The binder covers a surface made mostly of β-strands on its target, an Ig-like domain-containing protein. This surface offers exposed backbone, small side chains, hydrophobic patches and several acidic residues, with prolines in the adjoining loops.

Target sequence: MVWVEEHTGDGGVASGGAWDKLPTILTVACEGGGDVQVTMQSQGTEVAAFSVGCPAGTAGTGSVAMEAGIVRPGSFTITVDASSQNVRWSLTVTQPE

Starting antibody Fv: VH: QVQLVQSGAEVKKPGASVKVSCKASGYTYEYYFMNWMRQAPGQGLEWMGWILSYDDLTTYADKFQGRVTFTLDTSISTAYMELSRLRSDDTAVYYCARQPNGYINGPLAYWGQGTLVTVSS VL: DVVMTQSPLSLPVTLGQPASISCRSSQSVSSHKGNASLHWYLQKPGQSPQLLIYLASNRFSGVPDRFSGSGSGTDFTLKISRVEAEDVGVYYCMQNFYQPATFGQGTKLEIK

Computed backbone of the complex, before any changes:
């Protein structure tokens, strides 16, 4: 439902169409040294927060799986706070049936 | 009251495969990552990877890539770890463990009792 | 891979005395916001590991308050204020900030 192929440094994404009857999986991959702090807001409430270590030579990954109902219907935002402008990251949000 | 109950000890020959089960019970988060670790006799703990409890999404530690497969049977709340082409240095106690919620970077709060796998000629 | 180094590897302690275990990582396991993905476990003789401390300093439910954790970045410490007989076993630190998750070598705590 959301795909950010690659971004460098701080960033974010906003999207709509979330359902409250499905689980939500947020996955972030990153590289380039350092780390990213990832937060997700649903209807003004923080529903996820985690950090991902970003190795220099390989991709690091982090994920959160959220139960149905945690992400409210409609829009949400995801903020990526990178430790430096050299960190590259990608992001997916899915609601699997 | 989360419990992880593993299958019993196994003795295998080199070159064989082993499949260890881990049955979950109790009220918990429905969506979580089942992690697998092993511990060789007298040695420390080694992480093998995880499987997502719902979608069969897996990650394997590089050392085990190509030899290990994680699977689920959601109808009986059971995760499986299969390790193939066994060597004597695969002799270890194998553990399943999971976080208390859906955060992969969270602590391993619930552990199975362990399954001893002995690989001997 | 992140190497986790514990010291000491063997820790004989007199009952009722304090104990301290160090864990050092080969690179920071704390985010730039200070959040550490560093956890401590106790494996009692013949048992599976049990969680003691998570995210460097938080005591898991049911863990006695004589256990405490501290540290950030690359240096972490587990302390037991007064060692009891039930504390015997092997203590492990673990990081899961980077994949693969890695454990320290273990610290065997024994009663003198």
């Amino acid at each position: 439902m959301v795909w950010v192929e690659e971004h460098t440094g701080d960033g974010g994404v906003a999207s709509g169409g979330a359902w409250d009857k499905l689980p939500t999986i947020l996955t972030v991959a990153c590289e380039g040294g350092g780390d990213v702090q990832v937060t997700m807001q649903s209807q003004g409430t923080e529903v996820a927060a985690f950090s991902v270590g970003c190795p220099a030579g390989t991709a690091g990954t982090g994920s959160v799986a959220m139960e149905a109902g945690i992400v409210r219907p409609g829009s949400f935002t995801i903020t990526v706070d990178a430790s430096s402008q050299n960190v590259r990251w990608s992001l997916t949000v899915t609601q699997p049936e | 009251q989360v419990q992880l109950v593993q299958s019993g000890a196994e003795v295998k020959k080199p070159g064989a495969s082993v499949k260890v089960s881990c049955k979950a019970s109790g009220y918990t988060y429905e969506y979580y990552f089942m992690n697998w670790m092993r511990q060789a006799p007298g040695q420390g703990l080694e992480w093998m990877g995880w499987i997502l409890s719902y979608d069969d999404l897996t990650t394997y530690a590089d050392k085990f890539q190509g030899r290990v497969t994680f699977t689920l049977d959601t109808s009986i709340s059971t995760a499986y770890m299969e390790l193939s082409r066994l060597r004597s240095d695969d002799t270890a106690v194998y553990y399943c463990a999971r976080q208390p919620n859906g955060y992969i970077n969270g602590p391993l709060a619930y552990w199975g009792q362990g399954t001893l796998v002995t690989v001997s000629s | 891979d992140v190497v986790m180094t514990q010291s000491p590897l063997s820790l004989p302690v007199t009952l009722g005395q304090p104990a301290s275990i160090s864990c050092r990582s080969s690179q920071s396991v704390s985010s730039h916001k200070g959040n550490a993905s560093l956890h401590w476990y106790l494996q009692k003789p013949g048992q599976s590991p049990q969680l003691l401390i998570y995210l460097a300093s938080n005591r898991f439910s049911g863990v006695p308050d004589r256990f405490s954790g501290s540290g950030s970045g690359t240096d972490f410490t587990l302390k037991i204020s007064r060692v009891e007989a039930e504390d015997v076993g092997v203590y492990y630190c673990m990081q899961n900030f980077y994949q693969p998750a890695t454990f320290g070598q273990g610290t065997k705590l024994e009663i003198k």

None of these binders has been made or tested, and both structures and outcomes are computed. Numbering runs sequentially along each chain, not by an antibody scheme. Each step changes the template, meaning the best design so far, and is compared with it.

## Step 1

Q: Is it true that F to P at light-chain position 97 would leave predicted binding unaffected?

A: No, predicted binding drops. In CDR-L3, light-chain F97 lies against target D35, S51, V52 and G53. The proline variant cannot be placed reliably, but proline lacks the broad aromatic face and constrains the backbone, either of which could explain the loss. The template keeps phenylalanine.

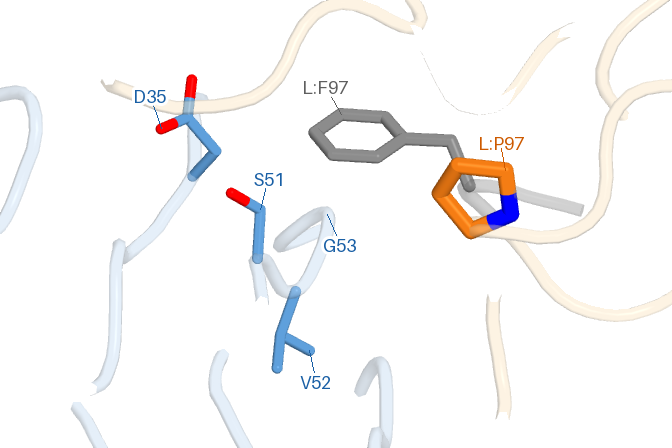
F to P at light-chain position 97, with the old side chain gray, the new one orange, and target D35, S51, V52 and G53 blue. The close-ups each come from a single predicted structure, whose polar contacts are dashed; the text follows the consensus of the predictions, so the two can differ.

## Step 2

Q: What verdict would you give Y to A at heavy-chain position 31 together with Y to F at light-chain position 98?

A: Favourable; predicted binding goes up, and both changes enter the template. In CDR-H1, heavy-chain Y31 touches target P23 and E67 and makes a backbone hydrogen bond to the latter. Alanine instead nestles against target A65, M66 and E67. Light-chain F98 keeps the tyrosine's contacts with target G53 and P55.

Nearby, heavy-chain Y29 gains a hydrogen bond to the target E67 backbone, while heavy-chain Y54 leaves target E97 and picks up P23. This step alone cannot divide the credit between the changes.

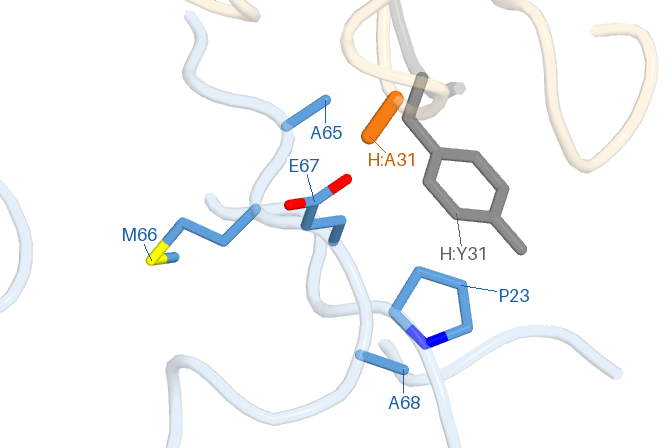
Y to A at heavy-chain position 31, with target P23, A65, M66 and E67.

## Step 3

Q: If the variant with F to Y at light-chain position 98 were made, would it be expected to lose grip?

A: Yes, its predicted grip loosens sharply, so phenylalanine stays. Restoring the hydroxyl leaves no dependable model of the complex. Target G53 and P55 probably suit a wholly nonpolar ring, at least alongside heavy-chain A31, since the starting design does accommodate tyrosine here.

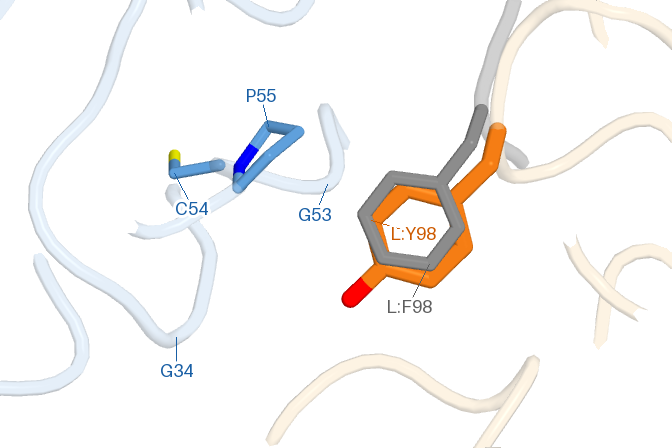
F to Y at light-chain position 98, near target G53, C54 and P55.

## Step 4

Q: Does S to G at light-chain position 31 help or harm predicted binding?

A: It helps greatly in the prediction, and glycine joins the template. The CDR-L1 serine only grazes target D35, Q37 and S51, and glycine grazes just D35 and S51, so contacts do not explain the gain. Glycine's small size and flexibility may let neighbouring light-chain H32 and K33 settle more comfortably.

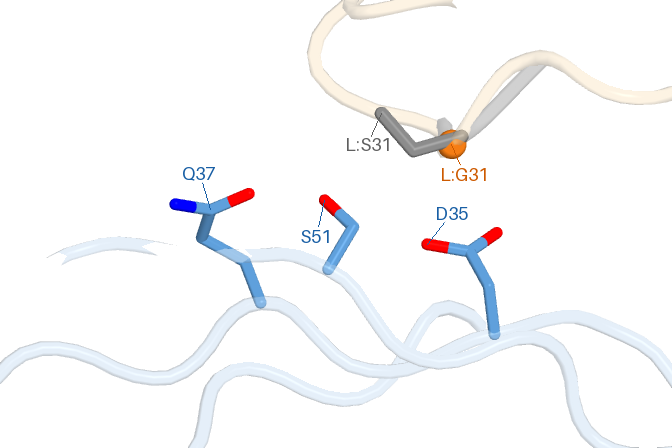
S to G at light-chain position 31, beside target D35, Q37 and S51.

## Step 5

Q: If the template acquires Y to I at heavy-chain position 54, which way does predicted binding move?

A: Probably nowhere; it stays about flat, and tyrosine is retained. In CDR-H2, the tyrosine rests on target P23, while isoleucine reaches both P23 and I25. Either side chain seems able to cover this nonpolar patch.

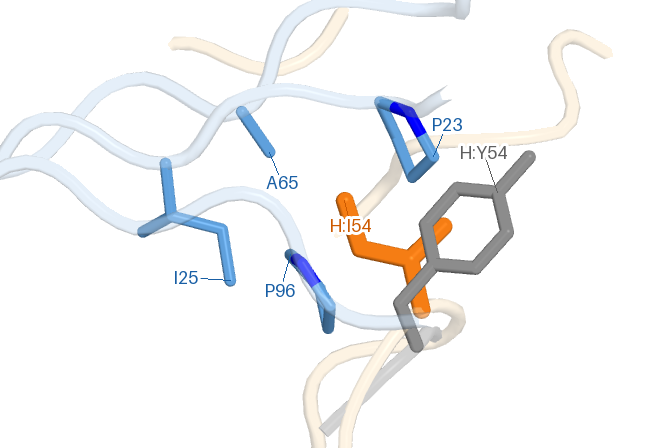
Y to I at heavy-chain position 54, with target P23, I25 and P96.

## Step 6

Q: Is it true that Y to T at heavy-chain position 103 would make no difference to predicted binding?

A: No, binding is predicted to fall, and the template is unchanged. In CDR-H3, heavy-chain Y103 presses against target F50 and V64 and hydrogen-bonds to the A49 backbone. Threonine merely brushes target F50, S63 and V64. It also has a hydroxyl, but appears too short to replace the bond or the ring's packing.

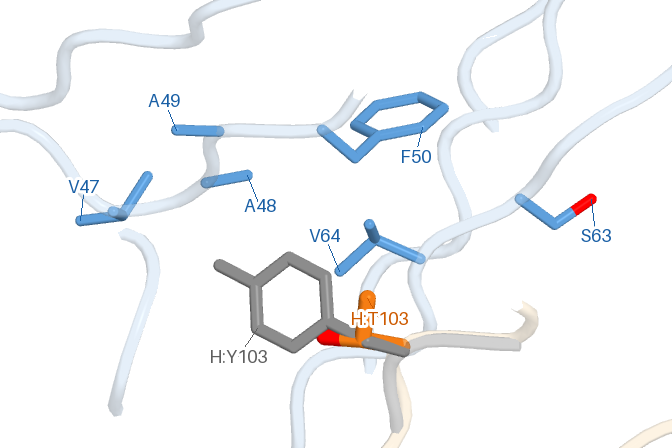
Y to T at heavy-chain position 103, among target A49, F50, S63 and V64.

## Step 7

Q: What is your verdict on I to R at heavy-chain position 104 plus F to H at light-chain position 97?

A: Very unfavourable; predicted binding falls steeply, and neither is kept. Heavy-chain I104 contacts target G62 and S63 and pairs with the S63 backbone, while light-chain F97 covers target S51, V52 and G53. The new contacts are uncertain. Both changes put polar groups where hydrophobic ones pack, so either could be responsible.

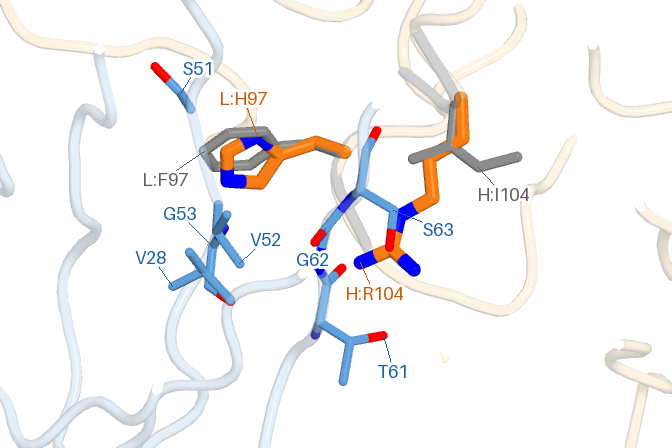
I to R at heavy-chain position 104 and F to H at light-chain position 97, with target S51, V52, G53, G62 and S63.

## Step 8

Q: Would a variant with Y to F at heavy-chain position 29 and G to N at heavy-chain position 102 be expected to lose grip?

A: Yes, its modelled grip is far looser, and the template stands. Heavy-chain Y29 touches target E67 and I70 and hydrogen-bonds to the E67 backbone. Heavy-chain G102 bonds backbone to backbone with target A65. How the variant sits is unresolved: the missing hydroxyl may cost a bond, asparagine may crowd the backbone pairing, or both.

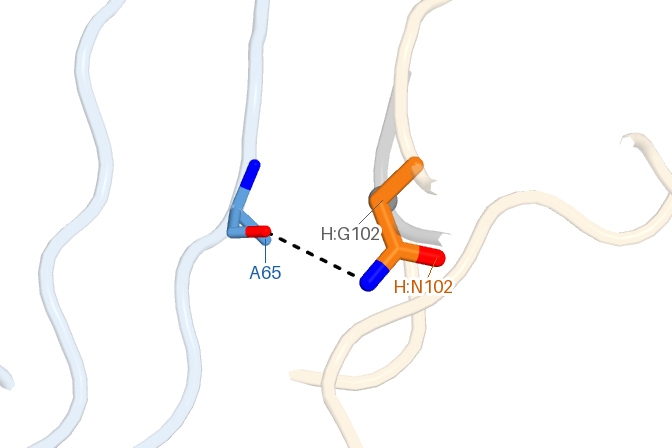
G to N at heavy-chain position 102, beside target A65.

## Step 9

Q: Plainly, do L to V at heavy-chain position 52 and N to Y at heavy-chain position 105 together help or harm?

A: They harm predicted binding severely and are set aside. Heavy-chain L52 meets target I25, and heavy-chain N105 hydrogen-bonds to the target S51 backbone. No trustworthy arrangement emerges for the pair. Valine may fall short of its partner, or tyrosine may be too bulky for the asparagine's site.

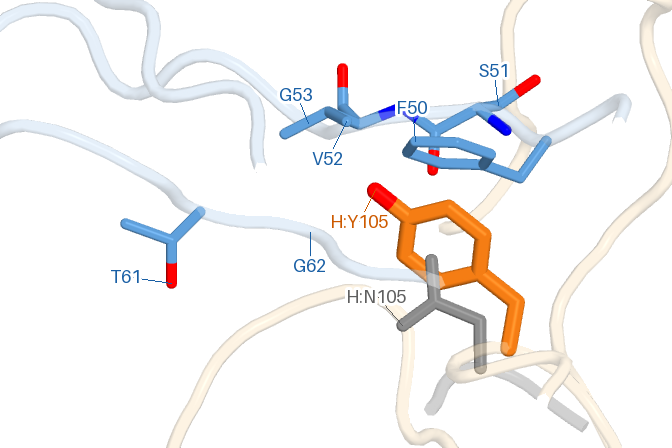
N to Y at heavy-chain position 105, near target F50, S51 and V52.

## Step 10

Q: Suppose the template takes on H to K at light-chain position 32. Where does predicted binding go?

A: Most likely far downward, so histidine remains. Light-chain H32 hydrogen-bonds to target D35 and D81 and also lies against A82 and S83. Lysine's placement is unclear. Its charge suits the aspartates, but a flexible chain probably cannot reproduce the ring's packing and bonding geometry.

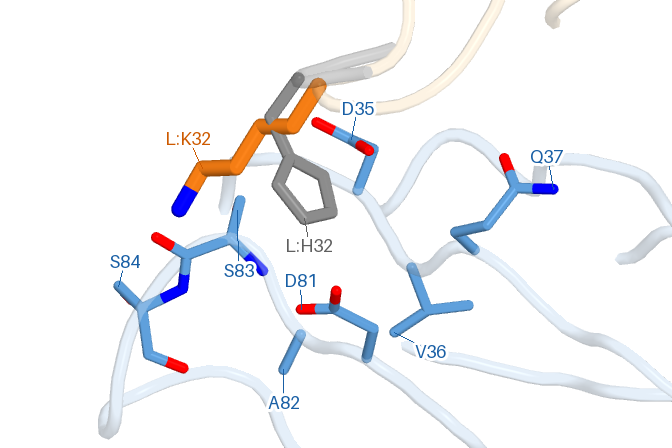
H to K at light-chain position 32, with target D35, D81, A82 and S83.

## Step 11

Q: Is it true that predicted binding is indifferent to K to H at light-chain position 33?

A: No, predicted binding drops heavily, and lysine stays. Light-chain K33 runs along target Q37 and forms a salt bridge with target D81. Histidine's contacts cannot be assigned with confidence, but being shorter and mostly uncharged, it would probably forfeit that bridge.

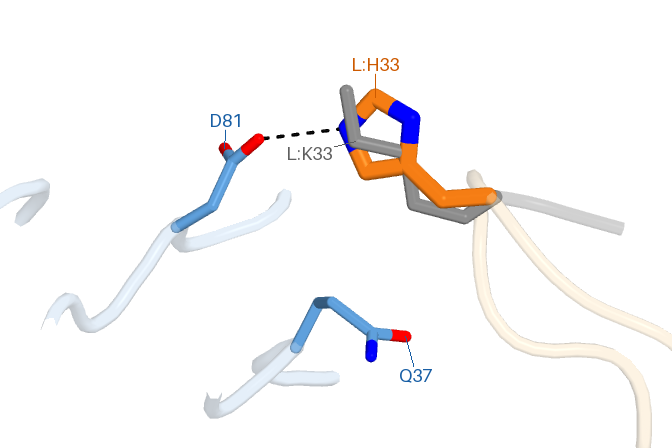
K to H at light-chain position 33, beside target Q37 and D81.

## Step 12

Q: How would you judge G to Y at heavy-chain position 102?

A: Strongly unfavourable; computed binding goes far down, and glycine is kept. The template's backbone hydrogen bond to target A65 brings the two chains close here. Although the variant yields no reliable structure, a large ring plausibly blocks that approach, consistent with the crowding suggested for asparagine in step 8.

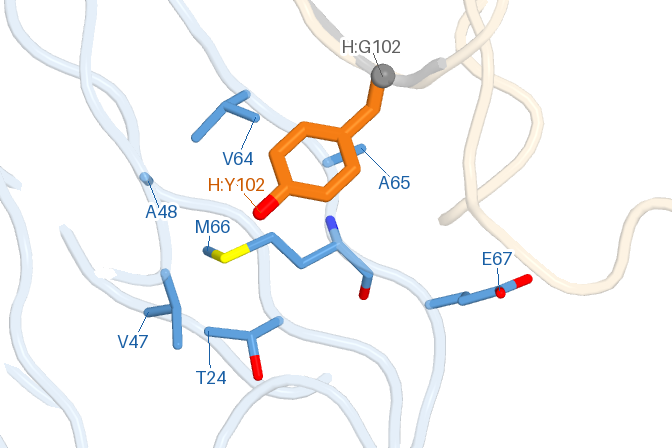
G to Y at heavy-chain position 102, among target V64, A65 and M66.

## Step 13

Q: If made, would the variant with G to R at light-chain position 31 be expected to lose grip?

A: Yes, its predicted grip weakens greatly, and the change is dropped. Glycine only skims target D35 and S51, and where arginine would lie is uncertain. Since serine and arginine both trail glycine, space or backbone freedom seems to matter more than a positive charge near target D35.

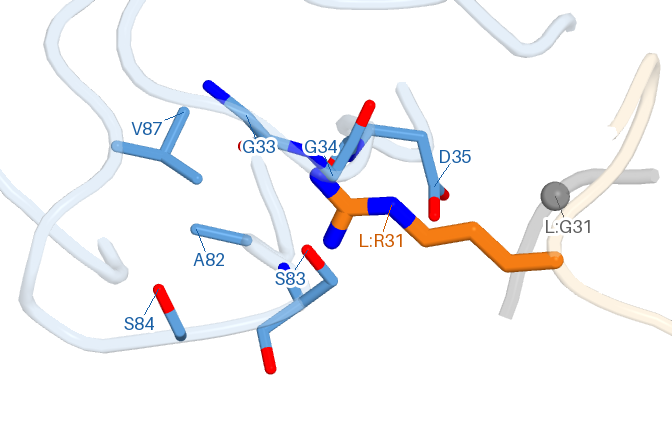
G to R at light-chain position 31, near target G34, D35 and S83.

## Step 14

Q: Put simply, does I to L at heavy-chain position 104 help or harm?

A: It helps predicted binding, and leucine enters the template. It keeps the packing and backbone hydrogen bond with target S63 but loses contact with G62, while heavy-chain D55 gains contact with target P96. These shifts do not clearly explain the gain. Moving the side-chain branch away from the backbone may ease the pairing.

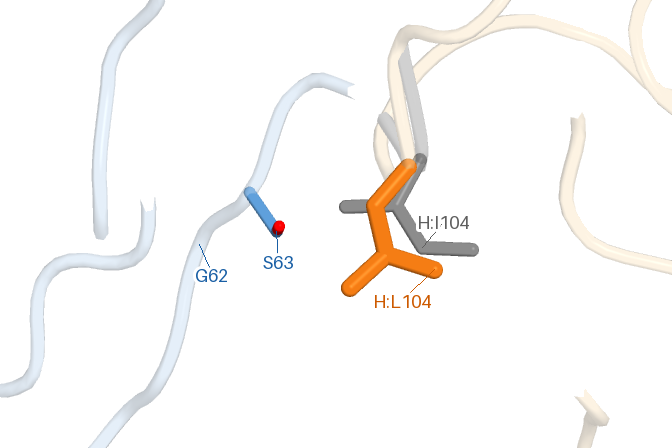
I to L at heavy-chain position 104, with target G62 and S63.

## Step 15

Q: If the current template acquires Y to I at heavy-chain position 54, in which direction does predicted binding move?

A: Probably neither way, and tyrosine stays. It touches target P23 and P96, whereas isoleucine touches P23 and I25. Heavy-chain D55 also gains contact with target I25, and heavy-chain E30 loses its backbone hydrogen bond to target E67. The exchanges appear to balance, with the same outcome as step 5.

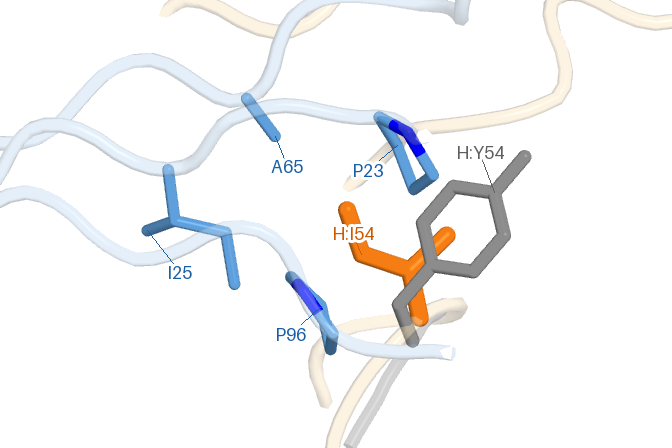
Y to I at heavy-chain position 54, beside target P23, I25 and P96.

## What the target wants

The best design comes from step 14 and is predicted to bind far better than the start. It carries Y to A at position 31 and I to L at position 104 of the heavy chain, with S to G at position 31 and Y to F at position 98 of the light chain.

Final sequence: VH: QVQLVQSGAEVKKPGASVKVSCKASGYTYEAYFMNWMRQAPGQGLEWMGWILSYDDLTTYADKFQGRVTFTLDTSISTAYMELSRLRSDDTAVYYCARQPNGYLNGPLAYWGQGTLVTVSS VL: DVVMTQSPLSLPVTLGQPASISCRSSQSVSGHKGNASLHWYLQKPGQSPQLLIYLASNRFSGVPDRFSGSGSGTDFTLKISRVEAEDVGVYYCMQNFFQPATFGQGTKLEIK

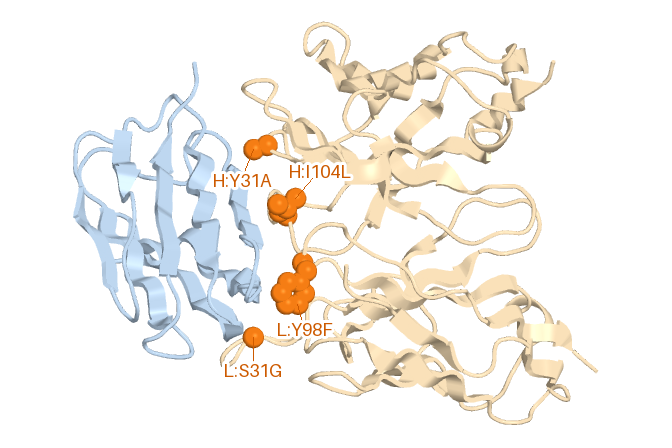
The final complex, with the target pale blue, the binder pale orange and the side chains that differ from the start as orange spheres.

The predictions favour a CDR-H3 that hydrogen-bonds to exposed target backbone. Heavy-chain G102, Y103, L104 and N105 meet target A65, A49, S63 and S51, respectively. The preferred pattern is glycine at 102, a long aromatic at 103 and leucine over isoleucine at 104.

At target D35 and D81, they favour the hydrogen-bonding ring of light-chain H32 and the charge of light-chain K33, preceded by glycine. Along target S51 to P55, they favour the nonpolar rings of light-chain F97 and F98. Heavy-chain A31 fits beside target A65 to E67, though its own contribution is not isolated, and heavy-chain position 54 accepts tyrosine or isoleucine.

The predictions argue against adding bulk at heavy-chain G102 or light-chain G31, removing the ring of heavy-chain Y103 or light-chain F97, adding a hydroxyl to light-chain F98, and treating histidine and lysine as interchangeable at the acidic patch.